# Designing a minibinder for a MaoC-like domain-containing protein

Target, a MaoC-like domain-containing protein from Gammaproteobacteria: MLYLEDLHVGDRFISRAYEMTVDEIKQFAHQFDPQPFHTNEIEAANHPIFKGLAASGWHTSAVTMRLWTECFPVAYGLIGSEAQVRWPRPTRAGDQIHVEVEITEIKPSKSKPDRAIVSYTTETLNQNGEAVLLGNTKILVFSKNYRPDL

Starting binder: MKRKRVYIVVPDPLTEAEAEALEAAVEAAAKANPSIDEYLLFYKVKGEDYVRLFTPEGMLESGKNGLRVRAR

Backbone model:
Amino acid sequence: MLYLEDLHVGDRFISRAYEMTVDEIKQFAHQFDPQPFHTNEIEAANHPIFKGLAASGWHTSAVTMRLWTECFPVAYGLIGSEAQVRWPRPTRAGDQIHVEVEITEIKPSKSKPDRAIVSYTTETLNQNGEAVLLGNTKILVFSKNYRPDL
Amino acid sequence: MKRKRVYIVVPDPLTEAEAEALEAAVEAAAKANPSIDEYLLFYKVKGEDYVRLFTPEGMLESGKNGLRVRAR
Repeated sequence: MLYLEDLHVGDRFISRAYEMTVDEIKQFAHQFDPQPFHTNEIEAANHPIFKGLAASGWHTSAVTMRLWTECFPVAYGLIGSEAQVRWPRPTRAGDQIHVEVEITEIKPSKSKPDRAIVSYTTETLNQNGEAVLLGNTKILVFSKNYRPDL
Repeated sequence: MKRKRVYIVVPDPLTEAEAEALEAAVEAAAKANPSIDEYLLFYKVKGEDYVRLFTPEGMLESGKNGLRVRAR
């Protein structure tokens, strides 16, 4: 688990590769984002923009969160105050995606010295190093000395 | 800023011996090609995912499910 004392600006975290399968893409989309280009291979192939089955951007984001928790395991979990996310390229079935995190800023709390706001960038990249997600996130990170009831 | 990088992704599982041989080959390539900043190698052995990072000086970082690269 990572505490505030463990983090430094410029630190990078790189996840394992994760395979996006046809079945996972359809399963997620049927539940959460049932667009024709995420659920139906024929309609996706004929779609003027997507031209083939693509994962929901929210599915790519969910996998990013999973990989983030594996390579960047912050103590007490992700406590996000804000995030900006872009999907510059669709994720396709068979893609091997991985996450890269870089710490860009650590801003200590003025009123509570046992915590800080940590800013980081996220890139989720396919097997060719092309971004399928770009993120900028601010999270709350606690010191090892944090006392929850004090 | 942007790092010049090579990505090597092996989707099918390897044996430990195959993974060791591949790591050695990638390390040799990284040493022979100092204009490339980083090689990233992703592979599976016995159902576990691995990632390796190489620079011209050799393998910089290795990890299971992920790796950490400290700022310089």

Every structure and outcome here is a computed prediction, with no laboratory measurement behind it.

## Trial 1

Does R3K/V51M give stronger predicted binding than the reference, the best design so far?

Result: No, predicted binding weakens sharply, so the starting binder remains the reference. Lys3 loses arginine's packing on target Arg12 while keeping a positive charge nearby. Met51 gains packing on target Ile14, but binder Leu67 loses it, and binder Asn65 releases target Arg16. The larger methionine may crowd these neighbors.

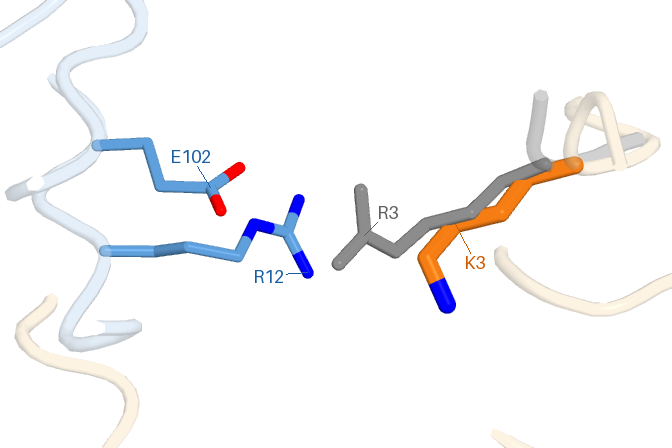
R3K near target Arg12 and Glu102, with the old side chain gray, the new one orange and target residues blue. These views use one predicted model apiece and draw its polar contacts as dashes; the text counts only contacts that most of the models share.

## Trial 2

Does Y7F/L67I improve predicted binding to the target?

Result: Yes, and this becomes the reference. On the binder's first strand, Phe7 packs against target His98, Leu125 and Gly129, as tyrosine did. On its fifth strand, Ile67 retains the packing and backbone hydrogen bond with target Ile14. The unchanged contacts leave the gain unexplained, though shedding a hydroxyl may suit a partly nonpolar patch, and isoleucine generally favors strands.

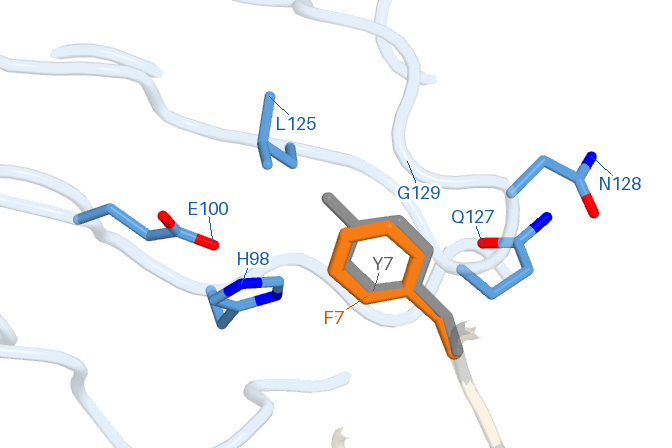
Y7F with target His98, Leu125 and Gly129.

## Trial 3

Is F7L/A71M predicted to disrupt association with the target?

Result: Yes, modelled association suffers, and the reference stands. Leu7 only grazes the patch that phenylalanine covered, suggesting that hydrophobicity alone is insufficient. In the binder's tail, Met71 loses alanine's packing on target Gly10 and backbone hydrogen bond to target Asp11. Either loss could be responsible.

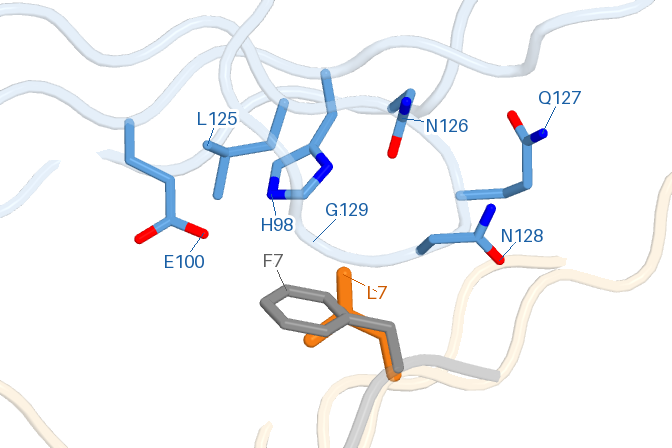
F7L with target His98, Leu125 and Gly129.

## Trial 4

Does R3A/F7H/N65D/I67M bring about stronger predicted binding than the reference?

Result: No, it is predicted to be far weaker and is dropped. Ala3 cannot reach target Arg12. His7 gains a hydrogen bond to target Glu100 but stops packing on target His98 and Leu125. Asp65 loses the backbone hydrogen bond and packing with target Arg16, while Met67 preserves both with target Ile14. The new polar contact apparently cannot offset the losses.

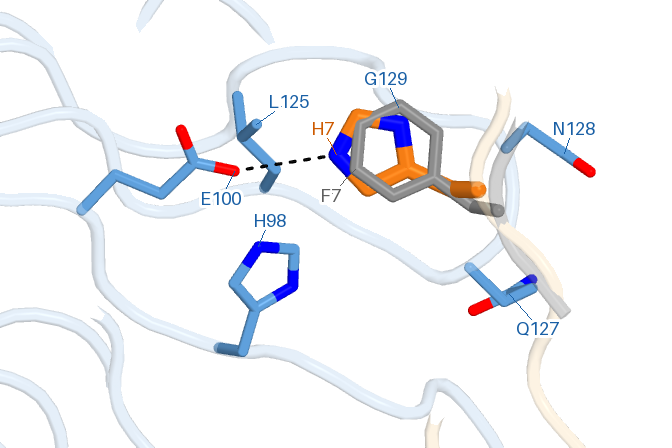
F7H with target His98, Glu100, Leu125 and Gly129.

## Trial 5

Does R3K/F7N improve modelled binding?

Result: No, it makes modelled binding worse, and neither substitution is kept. Lys3 has no lasting target contact, and small, polar Asn7 merely brushes target His98, Gln127 and Gly129. Both lack the broad, flat groups that probably help arginine and phenylalanine pack here.

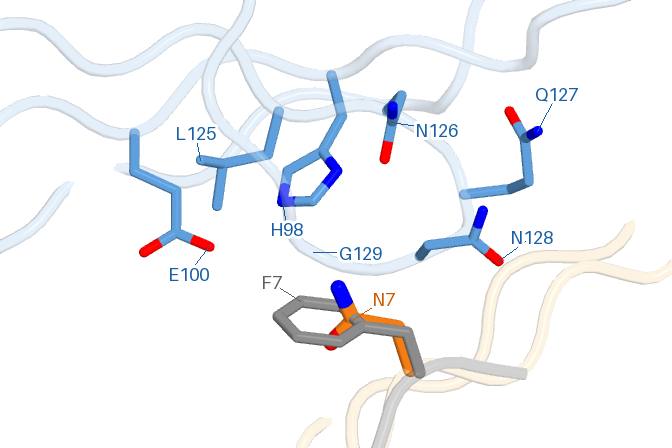
F7N with target His98, Gln127 and Gly129.

## Trial 6

Is R5E/P11Y/F42L/R68A expected to disrupt association?

Result: Yes, predicted association is severely disrupted, so the reference stays. Glu5 turns a salt bridge with target Glu100 into a likely repulsion. Ala68 still packs on target Phe13 but loses the salt bridge to target Asp11 and the hydrogen bond to target Asp6's backbone. Tyr11 adds packing on target Gln96, and Leu42 keeps phenylalanine's partners. Despite some new contacts elsewhere, binder Asn65 loses its backbone bond and binder Ile67 its packing.

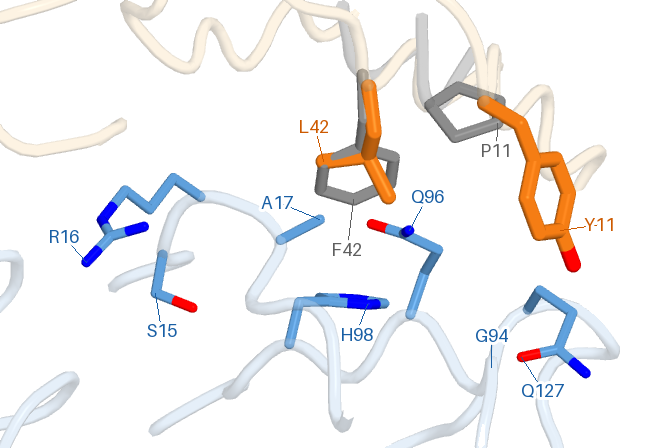
F42L and P11Y with target Arg16, Ala17, Gln96 and His98.

## Trial 7

Does V69Y/A71G yield stronger computed binding than the reference?

Result: No, computed binding weakens greatly, and the pair is discarded. Tyr69 keeps the backbone hydrogen bond to target Arg12 and packs against that residue, perhaps displacing binder Arg3, which no longer does. Flexible Gly71 loses alanine's hold on target Gly10 and Asp11, although binder Arg70 gains a salt bridge to the latter.

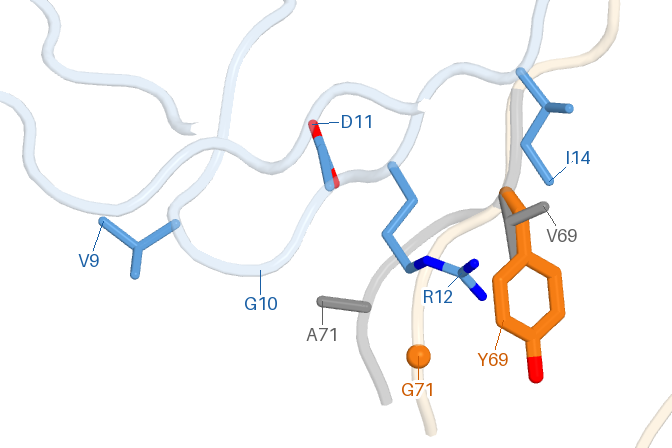
V69Y and A71G with target Gly10, Asp11 and Arg12.

## Trial 8

Does E38Q/V51F improve predicted binding?

Result: No, it makes predicted binding much worse and is set aside. The complex cannot be modelled reliably, so the new contacts are unknown. Gln38 removes the charge that paired with target Arg12, and Phe51 may be too bulky where valine rested against target Arg16.

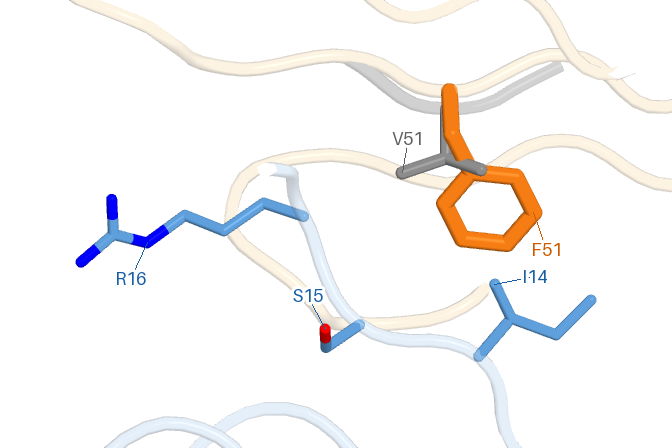
V51F with target Ile14, Ser15 and Arg16.

## Trial 9

Is N65S/I67A predicted to disrupt association?

Result: Yes, modelled association weakens, and the reference is retained. Ser65 and Ala67 keep their backbone hydrogen bonds to target Arg16 and Ile14, respectively, but neither short side chain packs on its partner. Backbone pairing appears to benefit from side-chain support.

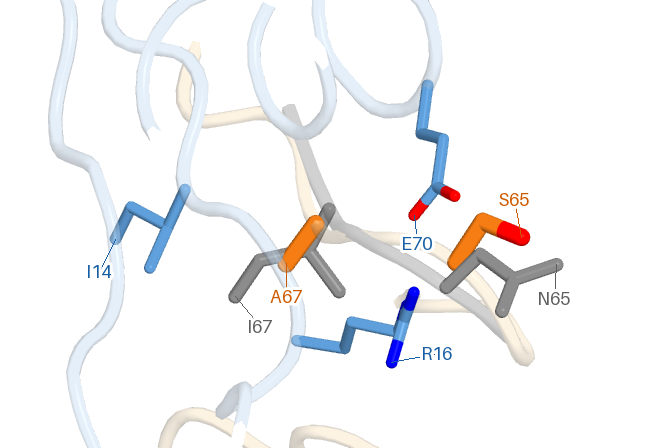
N65S and I67A with target Ile14 and Arg16.

## Trial 10

Does R68I/V69M bring about stronger predicted binding than the reference?

Result: No, predicted binding falls steeply, and neither is adopted. No trustworthy binding arrangement emerges. Ile68 cannot reproduce arginine's polar bonds to target Asp6 and Asp11, and Met69 replaces a strand-favoring valine whose backbone paired with target Arg12. Either could unsettle the binder's fifth strand.

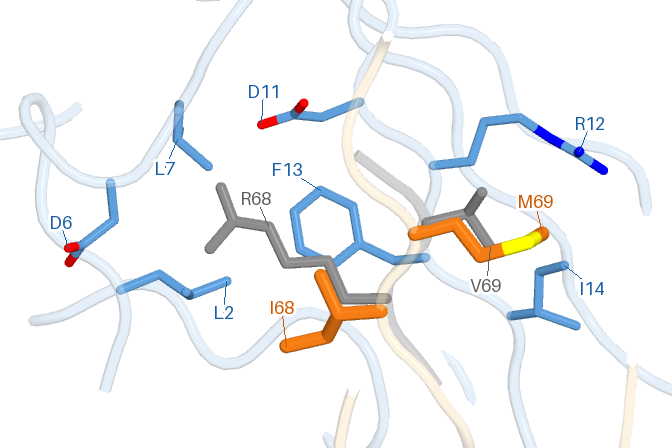
R68I and V69M with target Asp6, Asp11, Arg12 and Phe13.

## Trial 11

Does R5Q/A29E/M59L/R68Y improve modelled binding?

Result: Yes, and all four enter the reference. Gln5 trades the salt bridge with target Glu100 for a hydrogen bond, removing a positive charge near target Arg12. Tyr68 hydrogen-bonds to target Asp11 and the Asp6 backbone while packing on Asp11 and Phe13, so its ring and hydroxyl plausibly suit this mixed surface. Binder Lys2 gains a salt bridge to target Glu123. Binder positions 29, in a helix, and 59, in a loop, make no steady contact before or after. No single substitution can claim the gain.

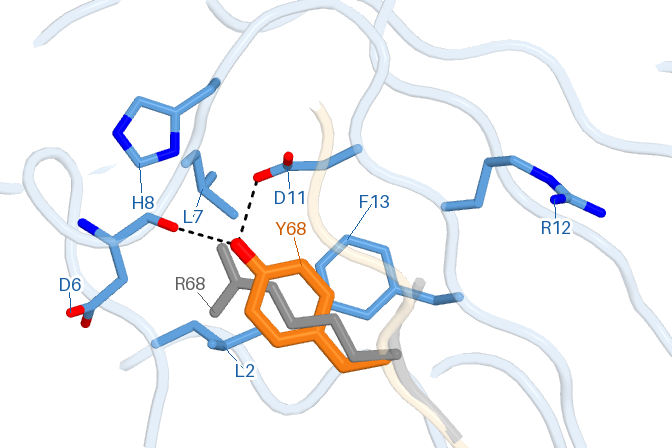
R68Y with target Asp6, Asp11 and Phe13.

## Trial 12

Is R3K/F7K/L40A/F42E expected to disrupt association?

Result: Yes, predicted association is badly disrupted, and the reference holds. The binder's placement becomes uncertain. In the reference, its Arg3 forms a salt bridge with target Glu102, Phe7 covers target Leu125, Leu40 meets target Ile14, and Phe42 lies against target Arg16, Ala17 and His98. Making the last three charged or small probably strips away much of the nonpolar interface.

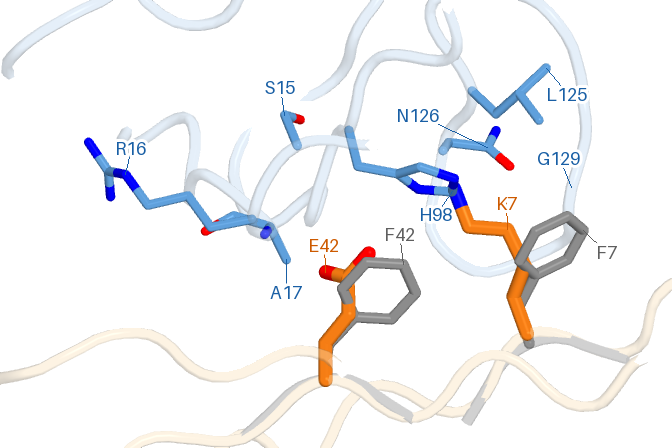
F7K and F42E, overlaid on the earlier design's pose, with target Arg16, Ala17, His98 and Leu125.

## Trial 13

Does E38Q/I67V give stronger computed binding than the reference?

Result: No, computed binding is far weaker, and the pair is rejected. Gln38 reduces the salt bridge with target Arg12 to a hydrogen bond. Val67 loses both packing and backbone bonding with target Ile14, and binder Asn65 stops packing on target Arg16. Size alone cannot explain the lost backbone bond, since alanine kept it.

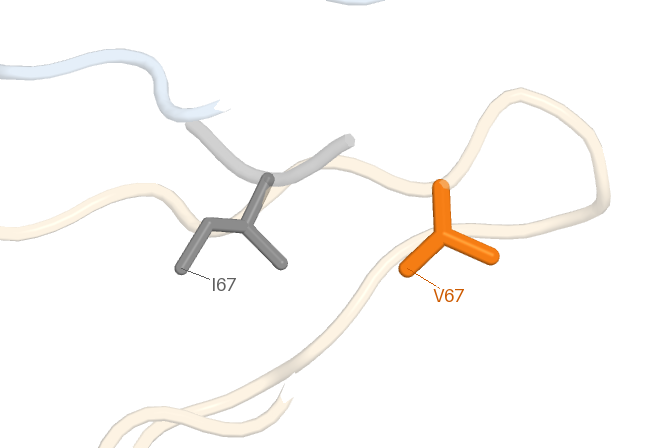
I67V, with the old binder overlaid on the new pose and no target residue near enough to draw.

## Trial 14

Does R52A/G66A improve predicted binding?

Result: Yes, and this becomes the reference. Gly66 only skimmed the target, whereas Ala66 packs on target Cys71. Its methyl group may fill a small gap and stiffen the fifth strand. Binder position 52 has no steady contact with either residue present, though an indirect contribution is possible. The gain comes despite binder Val51 losing its packing on target Arg16.

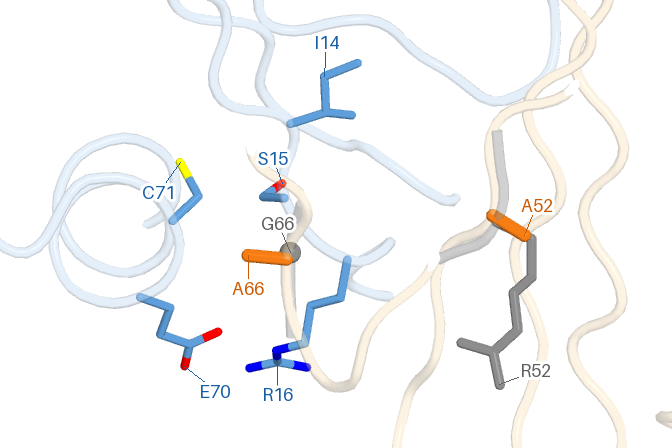
G66A and R52A with target Ile14, Arg16 and Cys71.

## Trial 15

Is R3D/D49M predicted to disrupt association?

Result: Yes, modelled association drops markedly, leaving the reference unchanged. Asp3 loses the packing on target Arg12 and the salt bridge to target Glu102. Met49 still packs on target Arg16 but cannot pair with its charge. The lost salt bridges are a likely cause.

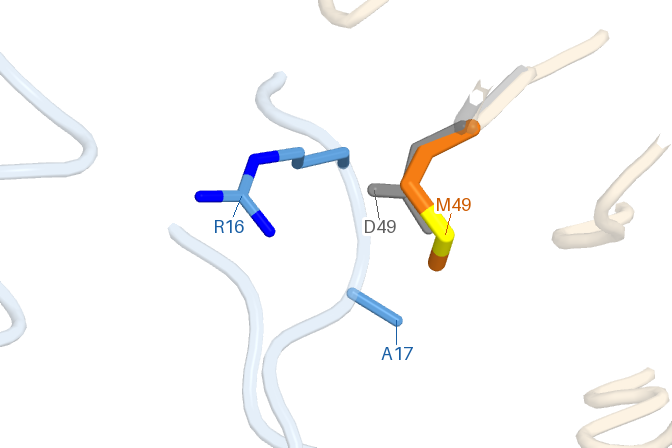
D49M with target Arg16 and Ala17.

## Trial 16

Does R3K/P11Y/E38F/D49L bring about stronger predicted binding than the reference?

Result: No, predicted binding weakens drastically, and none is kept. The model finds no dependable fit. Phe38 and Leu49 remove the acidic partners of target Arg12 and Arg16, probably a costly change. The roles of Lys3 and of Tyr11, replacing a proline that grazed target Gln96, remain unresolved.

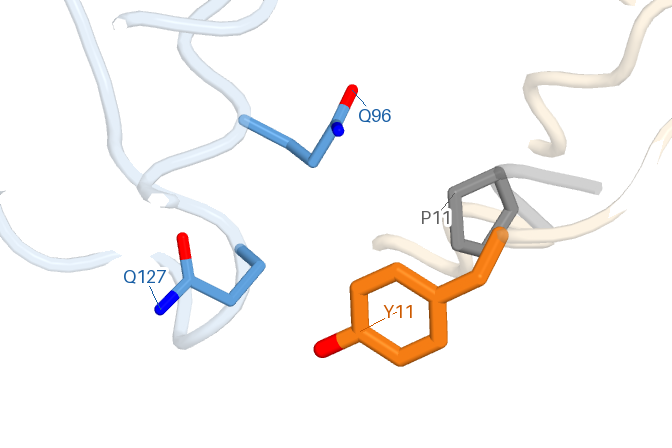
P11Y, overlaid on the earlier design's pose, with target Gln96 and Gln127.

## Trial 17

Does Q5R/F7Y/I67L/Y68R improve modelled binding?

Result: No, it makes modelled binding worse, and the reference stays. All four restore starting residues. Tyr7 and Leu67 keep the same contacts. Arg5 and Arg68 regain salt bridges to target Glu100 and Asp11, but Arg5 again sits near target Arg12, and Arg68 lacks tyrosine's packing on Asp11. Extra salt bridges thus need not improve the prediction.

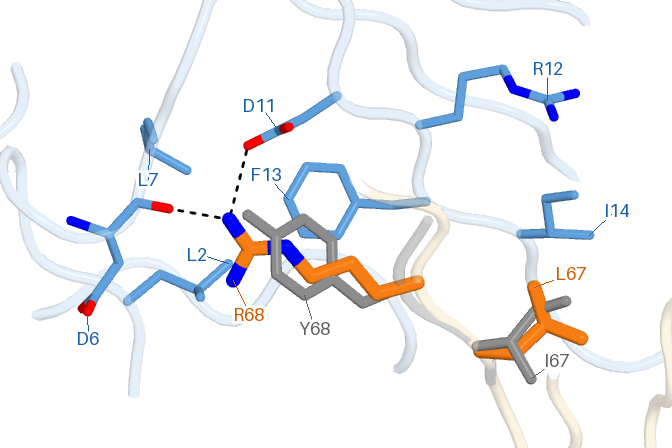
Y68R and I67L with target Asp6, Asp11, Phe13 and Ile14.

## What the target wants from a binder

The best design comes from trial 14 and carries R5Q/Y7F/A29E/R52A/M59L/G66A/L67I/R68Y. It is predicted to bind far better than the starting binder, with a confidently modelled interface.

Final binder: MKRKQVFIVVPDPLTEAEAEALEAAVEAEAKANPSIDEYLLFYKVKGEDYVALFTPEGLLESGKNAIYVRAR

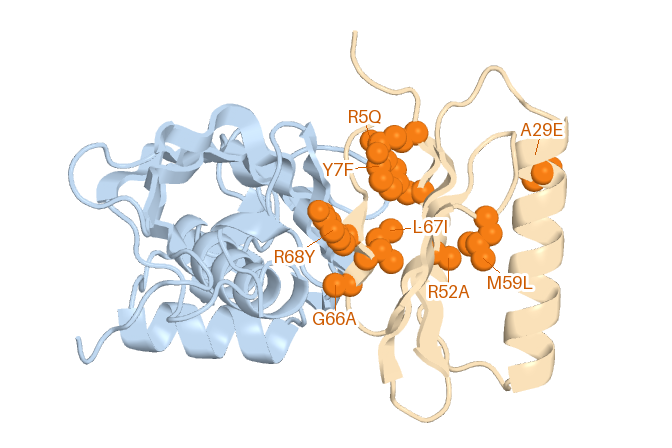
The final complex, with the target pale blue, the binder pale orange and side chains that differ from the start as orange spheres.

Because substitutions were tested in groups, individual preferences are inferences. The predictions favor backbone pairing of binder Asn65, Ile67 and Val69 with target Arg16, Ile14 and Arg12. Around it, they favor small alanines at binder positions 66 and 71, and a ring that can also hydrogen-bond at 68.

For packing, they favor binder Phe7 against target His98 and Leu125, with hydrophobic Val9, Leu40 and Phe42 alongside. Among polar contacts, they favor acidic binder residues at 38 and 49 facing target Arg12 and Arg16, arginine at 3 reaching target Glu102, and neutral glutamine at 5 beside target Glu100.

The predictions argue against removing those acidic charges, replacing Arg3, or placing an acid at binder position 5. They also disfavor small or polar replacements for Phe7, short side chains at 67, and added bulk at 51 or 69.